The binder covers a patch of strands and loops on a bacterial DUF2185 domain-containing protein, where exposed aromatic and aliphatic side chains lie among acidic loops and a polar, basic stretch near the C-terminus. Every statement about binding here comes from a prediction of the interface, so structures and outcomes alike are computed, not measured.

Target sequence: MKLNDESDNKPVITTRYVLDANSLITYVVYDEDGDWQFFSDEDITESDACVVSVKQILELDDSLNELDLKPGQAAERSDADAPWQTIKQKSSRNNSFAEDDEN

Starting nanobody (VHH): EVQLLESGGGEVQPGGSLRLSCAASGFTFSESIMSWYRQAPGKQREWVSEIMSDGDTYYAESVKGRFTISRDNAKNTLYLQMSSLRAEDTAVYYCAKITLFGRKPFVAHWGQGTLVTVKP

In silico complex, binder last:
């Protein structure tokens, strides 16, 4: 699914760091239910979650227009100039970078 | 509507084996993250094992080397092969569909459960 083929009004999840602090988006998820999630590098909890539209998130970062993910995939990049790399969706059970809200 | 239906539970002697199945419907199973949980009498429900959409598997320390999670995407079925069963494995076993928030797993849907009893 290409992100920019989604309906402009489709709700997506991001964080207060992305919206309020202009933190760089570095990790994107397209889950098996067809829901999009957008994260920066900060340690996060559920209380940091925000809902915006596809249109709003695309306005924040032009690089998101290149995203084309299958359900259950993610994309990550190291910085604003790095290319997006498609990866499998990460889980804290197999990732030492997990926050304190682990399983 | 997501549906998860476990089967294969029953009574078994210590050291015995069982294979649990979970028939899934109402979602794209091949792209999902699936887990097994269990709840012993008087205890909280605990995570047992997980399988990613790409087939990568993970296990709680208490079951490593004894249990094997697998999936058959053509049949929309999740499996748990249990061997070297012990009395402490007695529990209701639940199939679970997982959703991630960032990297944090949450159970989006639970199955009804299937009882496994290990008797001396």
């Amino acid at each position: 699914m290409k992100l920019n083929d989604e309906s402009d009004n489709k709700p997506v999840i991001t964080t207060r760091y992305v919206l309020d602090a202009n933190s760089l988006i570095t990790y994107v998820v397209y889950d098996e239910d067809g829901d999009w999630q957008f994260f920066s590098d900060e340690d996060i909890t559920e209380s940091d979650a925000c809902v915006v539209s596809v249109k709003q998130i695309l306005e924040l970062d032009d690089s998101l227009n290149e995203l084309d993910l299958k359900p259950g995939q993610a994309a990550e990049r190291s910085d604003a100039d790095a290319p997006w790399q498609t990866i499998k969706q990460k889980s804290s059970r197999n990732n030492s970078f997990a926050e304190d809200d682990e399983n | 509507e997501v549906q998860l239906l476990e089967s294969g539970g029953g009574e078994v002697q210590p050291g015995g084996s069982l294979r649990l199945s979970c028939a899934a419907s109402g979602f794209t199973f091949s792209e999902s993250i699936m887990s097994w949980y269990r709840q012993a009498p008087g205890k909280q429900r605990e995570w047992v094992s997980e399988i990613m959409s790409d087939g990568d598997t993970y296990y709680a320390e208490s079951v490593k080397g004894r249990f094997t999670i697998s999936r058959d995407n053509a049949k929309n079925t999740l499996y748990l092969q249990m061997s070297s069963l012990r009395a402490e494995d007695t529990a209701v076993y639940y199939c679970a569909k997982i959703t991630l928030f960032g990297r944090k797993p949450f159970v989006a849907h639970w199955g009804q459960g299937t009882l496994v009893t290990v008797k001396p």

Residues are numbered sequentially along each chain, not by an antibody scheme. Each variant is compared with the parent sequence, the best design up to that point.

R103F, in CDR3, is less likely to bind, by the model. The parent's arginine lies against target Y27 and K90, and its backbone hydrogen-bonds to target S92. Phenylalanine removes a positive charge near that lysine, but the variant cannot be placed reliably, so its contacts are unknown.

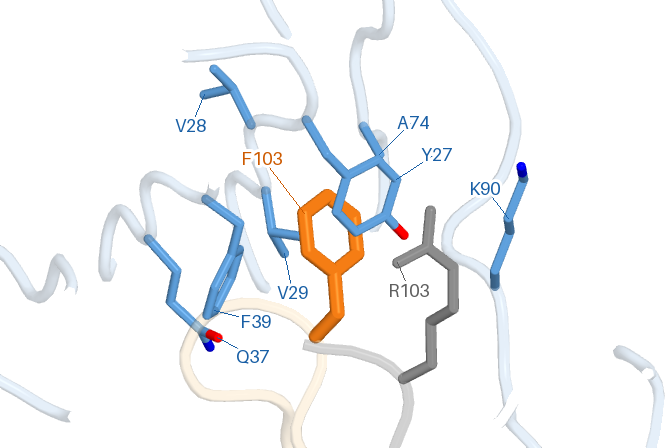
R103F laid onto the parent's pose near target Y27, F39 and K90, with the old side chain gray, the new one orange and target residues blue. These views use one predicted model apiece and draw its polar contacts as dashes; the text goes by what most predictions agree on, which may be fewer bonds.

P105T leaves the modelled likelihood of binding about where it was. This CDR3 proline rests on target R93 and N103. The threonine's placement is uncertain, but the result suggests that the proline ring is not essential.

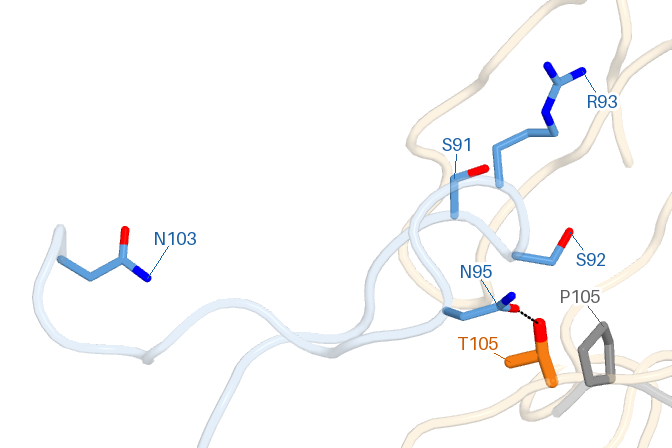
P105T beside target S92, R93 and N103.

G102R lowers the predicted chance of binding. The CDR3 glycine hydrogen-bonds through its backbone to target Q37. The arginine variant has no dependable structure; a long side chain may be hard to fit where the backbone approaches so closely.

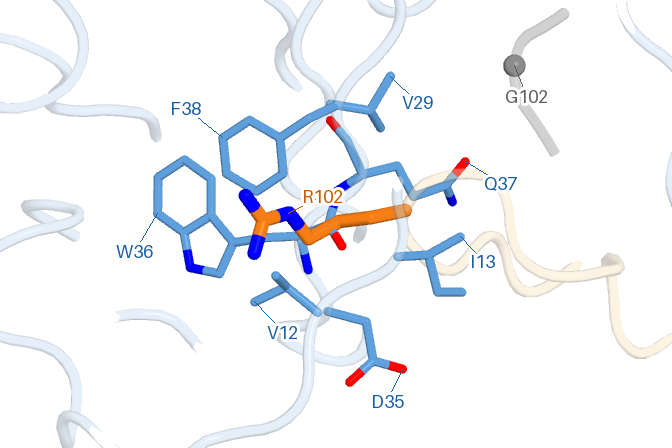
G102R overlaid on the parent's pose, with target I13, V29 and Q37.

With D54N, in CDR2, the model again finds binding less likely. The aspartate forms a salt bridge with target K88. Asparagine is similar in size but neutral, so lost charge pairing is a plausible cause, though no trustworthy pose confirms it.

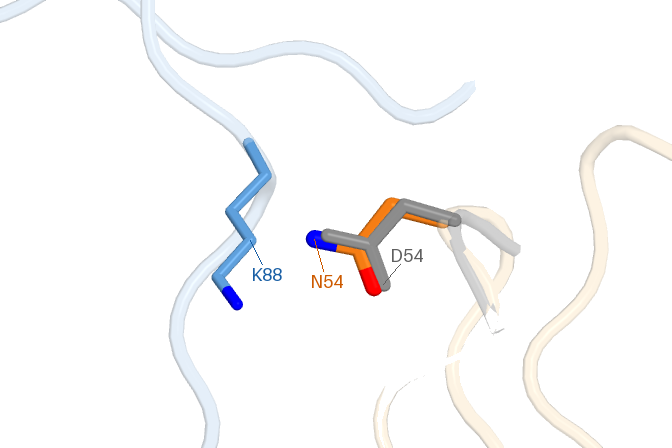
D54N overlaid on the parent's pose, beside target K88.

T99S is more likely to bind, by the model, and becomes the parent sequence. Threonine at this CDR3 position has no consistent contact, whereas serine hydrogen-bonds to target E32. Dropping the methyl group may let the hydroxyl turn toward the carboxylate. The binder also shifts, giving up the hydrogen bond from its Y37 to target R93 and the salt bridge from its D56 to target K88.

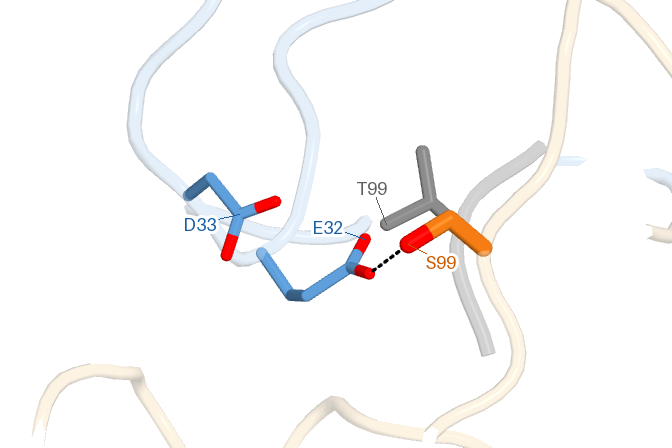
T99S beside target E32 and D33.

Y58I, in CDR2, is predicted to be about as likely to bind as its parent. Tyrosine leans on target R93, and isoleucine reaches both R93 and N94. Binder Y37 regains its bond to target R93, and binder R103 pairs with target E76. These additions bring no clear benefit, so tyrosine stays.

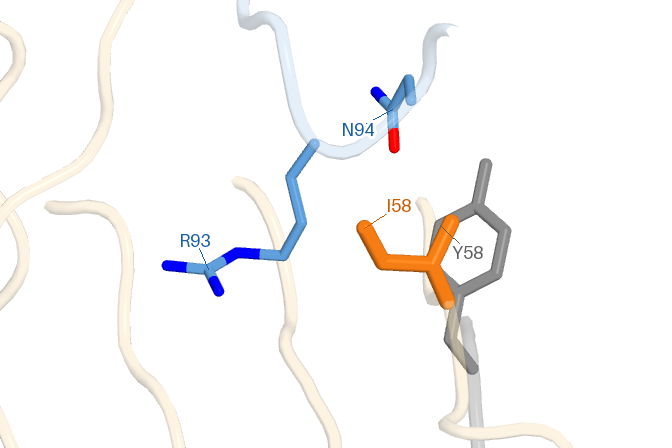
Y58I with target R93 and N94.

E31M makes little difference to the computed chance of binding. The CDR1 glutamate only grazes target E32, P71 and G72, while methionine settles against E32 and P71. Closer contact and the removal of an acid beside another acid are apparently not enough.

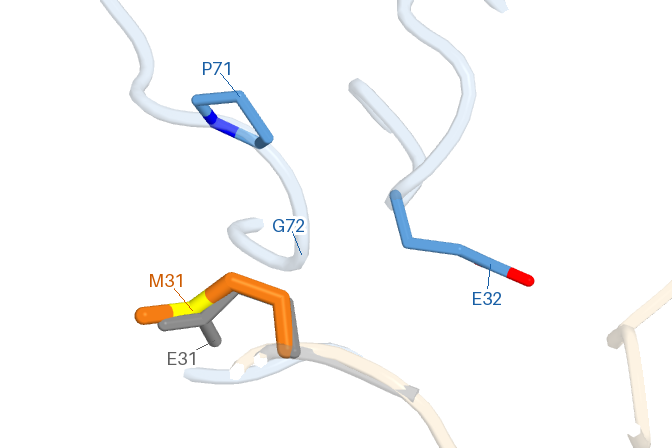
E31M near target E32, P71 and G72.

F101W is far less likely to bind, by the model. The CDR3 phenylalanine nestles among target F39, I44, T45, E46 and A49. Tryptophan yields no reliable pose, and its larger ring system may not fit this largely nonpolar site.

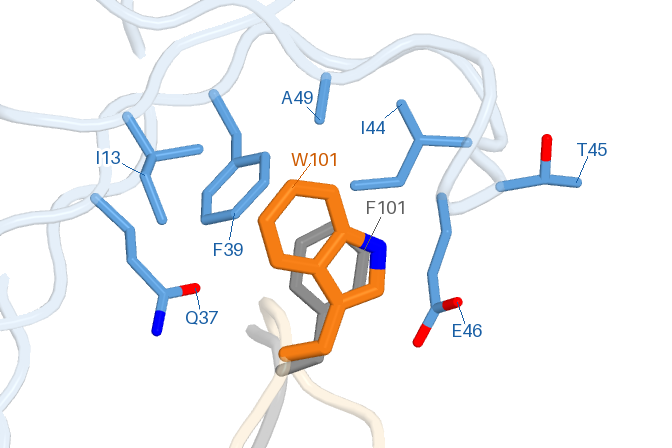
F101W among target F39, I44, T45, E46 and A49.

E31Y raises the predicted likelihood of binding and is carried forward, making the parent sequence E31Y+T99S. Where glutamate hardly reached the surface, tyrosine lies against target E32 and P71. Aromatic rings often stack well on proline, but methionine touched the same residues without benefit, so contact alone does not explain the gain.

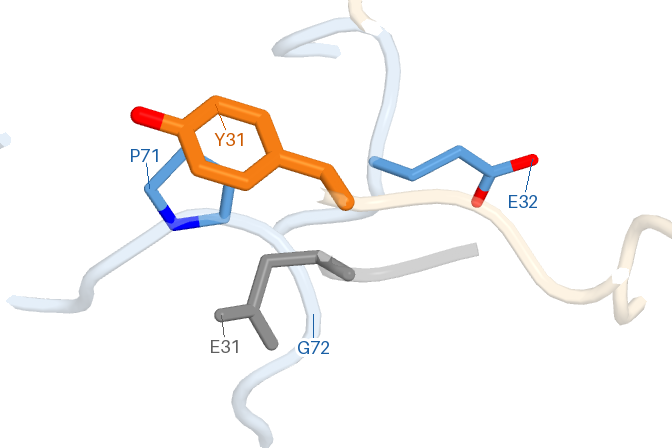
E31Y near target E32, P71 and G72.

For R103V, binding is much less likely in the model. The parent's arginine still meets target Y27 and K90, with its backbone bonded to target S92. Short, branched valine may lack the reach or disturb the loop, although its structure is too uncertain to tell.

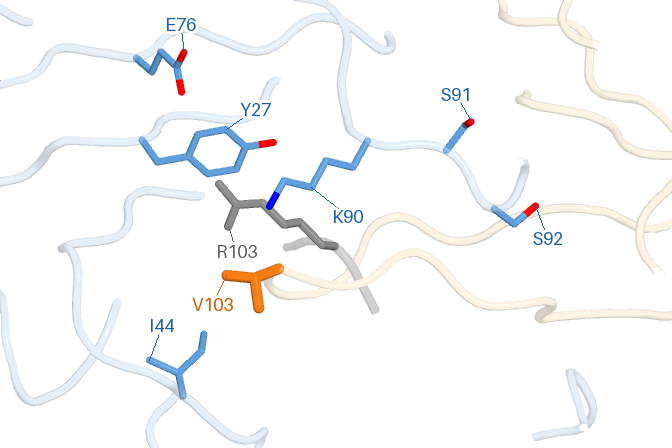
R103V with target Y27, E76, K90 and S92.

S99E sharply reduces the modelled chance of binding. The serine's hydrogen bond to target E32 disappears, and a carboxylate now sits near target D33. Repulsion from this acidic loop is the likely cause, and a new salt bridge between binder R103 and target E76 does not make up for it.

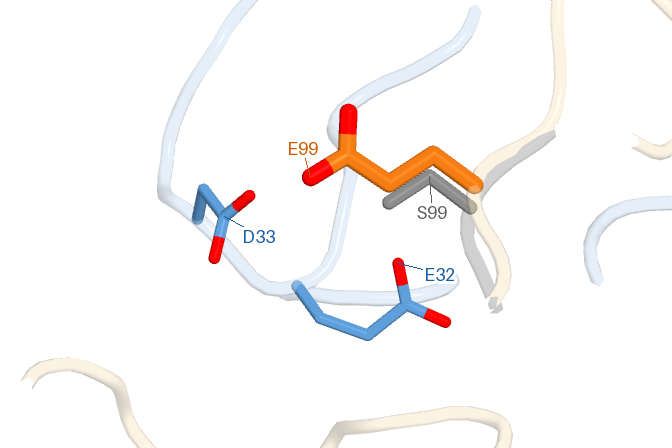
S99E beside target E32 and D33.

By the model, G102P is far less likely to bind. In this parent the glycine backbone hydrogen-bonds to target Q37 and Q89. Proline has no amide hydrogen and restricts backbone angles, either of which could spoil that arrangement, but no dependable pose is available.

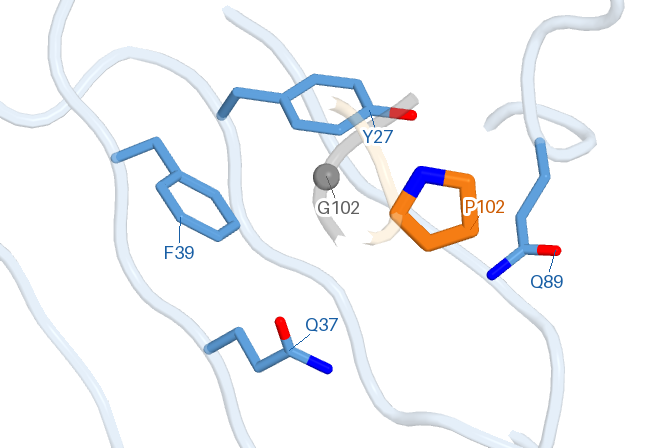
G102P with target Y27, Q37, F39 and Q89.

Y31F makes predicted binding less likely. Both rings contact target E32 and P71, but the binder moves: its E50, M52 and Y58 engage target S91, while its L100 leaves that serine and its R103 leaves target K90. The tyrosine hydroxyl seems to matter, although it shows no hydrogen bond that would explain why.

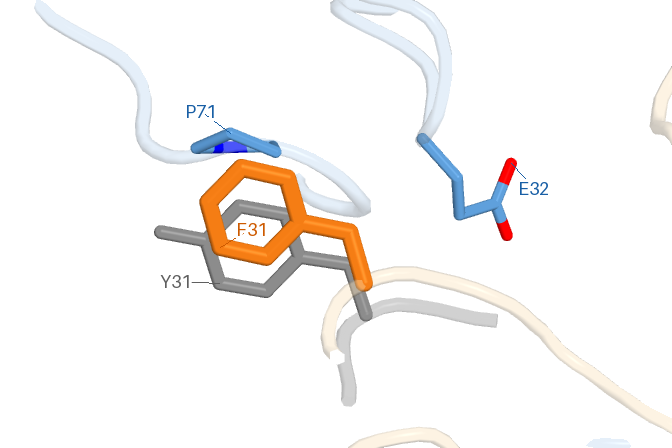
Y31F against target E32 and P71.

P105W also comes out less likely to bind in the model. Proline's contact with target R93 gives way to tryptophan lying on target Q89 and S92 and hydrogen-bonding to the K90 backbone. The pose changes, with binder L100 moving from target S91 to V29 and binder R103 parting from target K90. Accommodating the bulky ring may cost more than its contacts return.

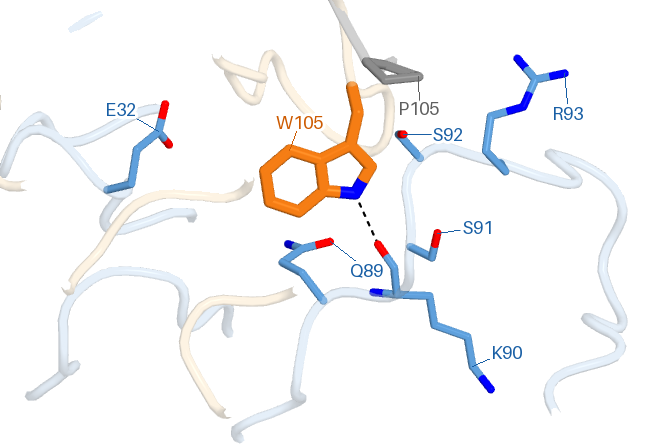
P105W alongside target Q89, K90, S92 and R93.

G102N brings a large drop in the predicted likelihood of binding. Asparagine touches target F39 and I44 in a shifted pose, and the backbone bonds to target Q37 and Q89 are gone. Taken with arginine and proline, this suggests that the loop needs glycine's small size or backbone freedom.

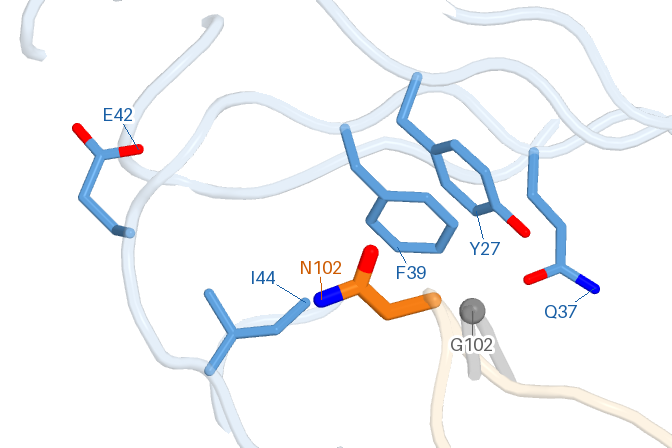
G102N near target Q37, F39 and I44.

R103L is far less likely to bind, by the model. Although the binder shifts, leucine keeps the contact with target K90 and the backbone bonds to target S92. It loses target Y27. Since phenylalanine and valine also fare poorly, the site probably prefers arginine's long, charged side chain, whose flat tip can lie on an aromatic ring.

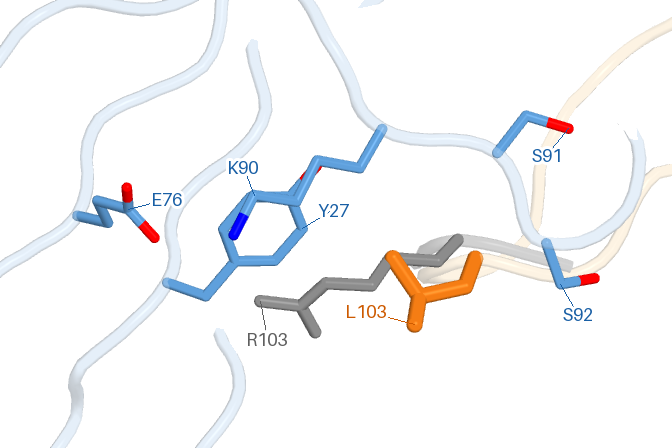
R103L with target Y27, E76, K90 and S92.

With L100F, in CDR3, the model finds binding far more likely, and the edit is kept. Both residues hydrogen-bond through the backbone to target Q37, but phenylalanine gives up leucine's contacts with target Q89 and S91. The interface rearranges: binder I33 meets target Q89, binder E50 bonds to target S91 and the S92 backbone, and binder R103 loses its packing with target K90 and its bonds to S92. The ring's own contacts do not explain the gain, which may come from this new seating.

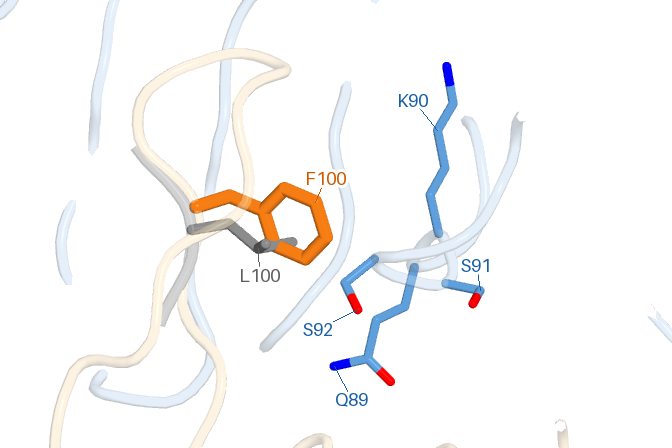
L100F near target Q89, K90, S91 and S92.

The best design overall is E31Y+T99S+L100F, predicted to be far more likely to bind than the start, and its interface is modelled with confidence.

Final sequence: EVQLLESGGGEVQPGGSLRLSCAASGFTFSYSIMSWYRQAPGKQREWVSEIMSDGDTYYAESVKGRFTISRDNAKNTLYLQMSSLRAEDTAVYYCAKISFFGRKPFVAHWGQGTLVTVKP

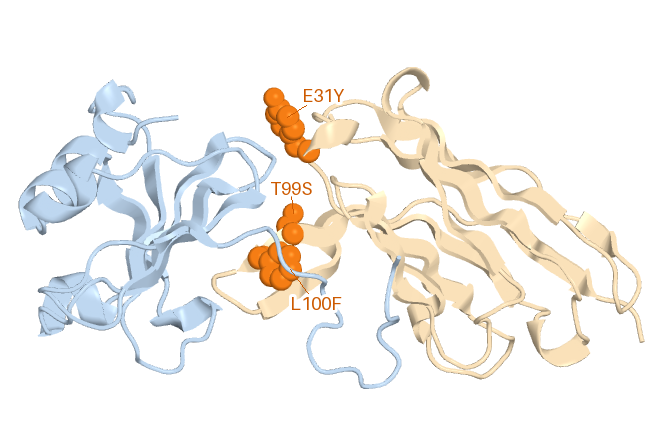
The final complex, with the target pale blue, the binder pale orange and the side chains of E31Y+T99S+L100F as orange spheres.

Against this target, the predictions favor an interface built around CDR3. Binder F101 sits among target F39, I44 and A49, while the backbones of binder F100 and G102 hold target Q37. Binder R103 lies on target Y27 and, in the final pose, pairs with E76. The target's acidic E32 and D33 suit the positive charge of binder K97 and the small hydroxyl side chain of S99. Outside CDR3, tyrosine is favored at binder position 31, against target E32 and P71, and binder I33, E50, M52, S53 and Y58 line the target stretch from Q89 to S92.

The predictions disfavor replacing the binder's G102, enlarging F101 or P105 to tryptophan, putting a hydrophobic residue at 103 or an acid at 99, and removing the hydroxyl of Y31. Neutralizing D54 is also unfavorable in the starting design, though its salt bridge is absent from the final interface. Extra contacts are a poor guide on their own, since several variants gain them without any predicted improvement.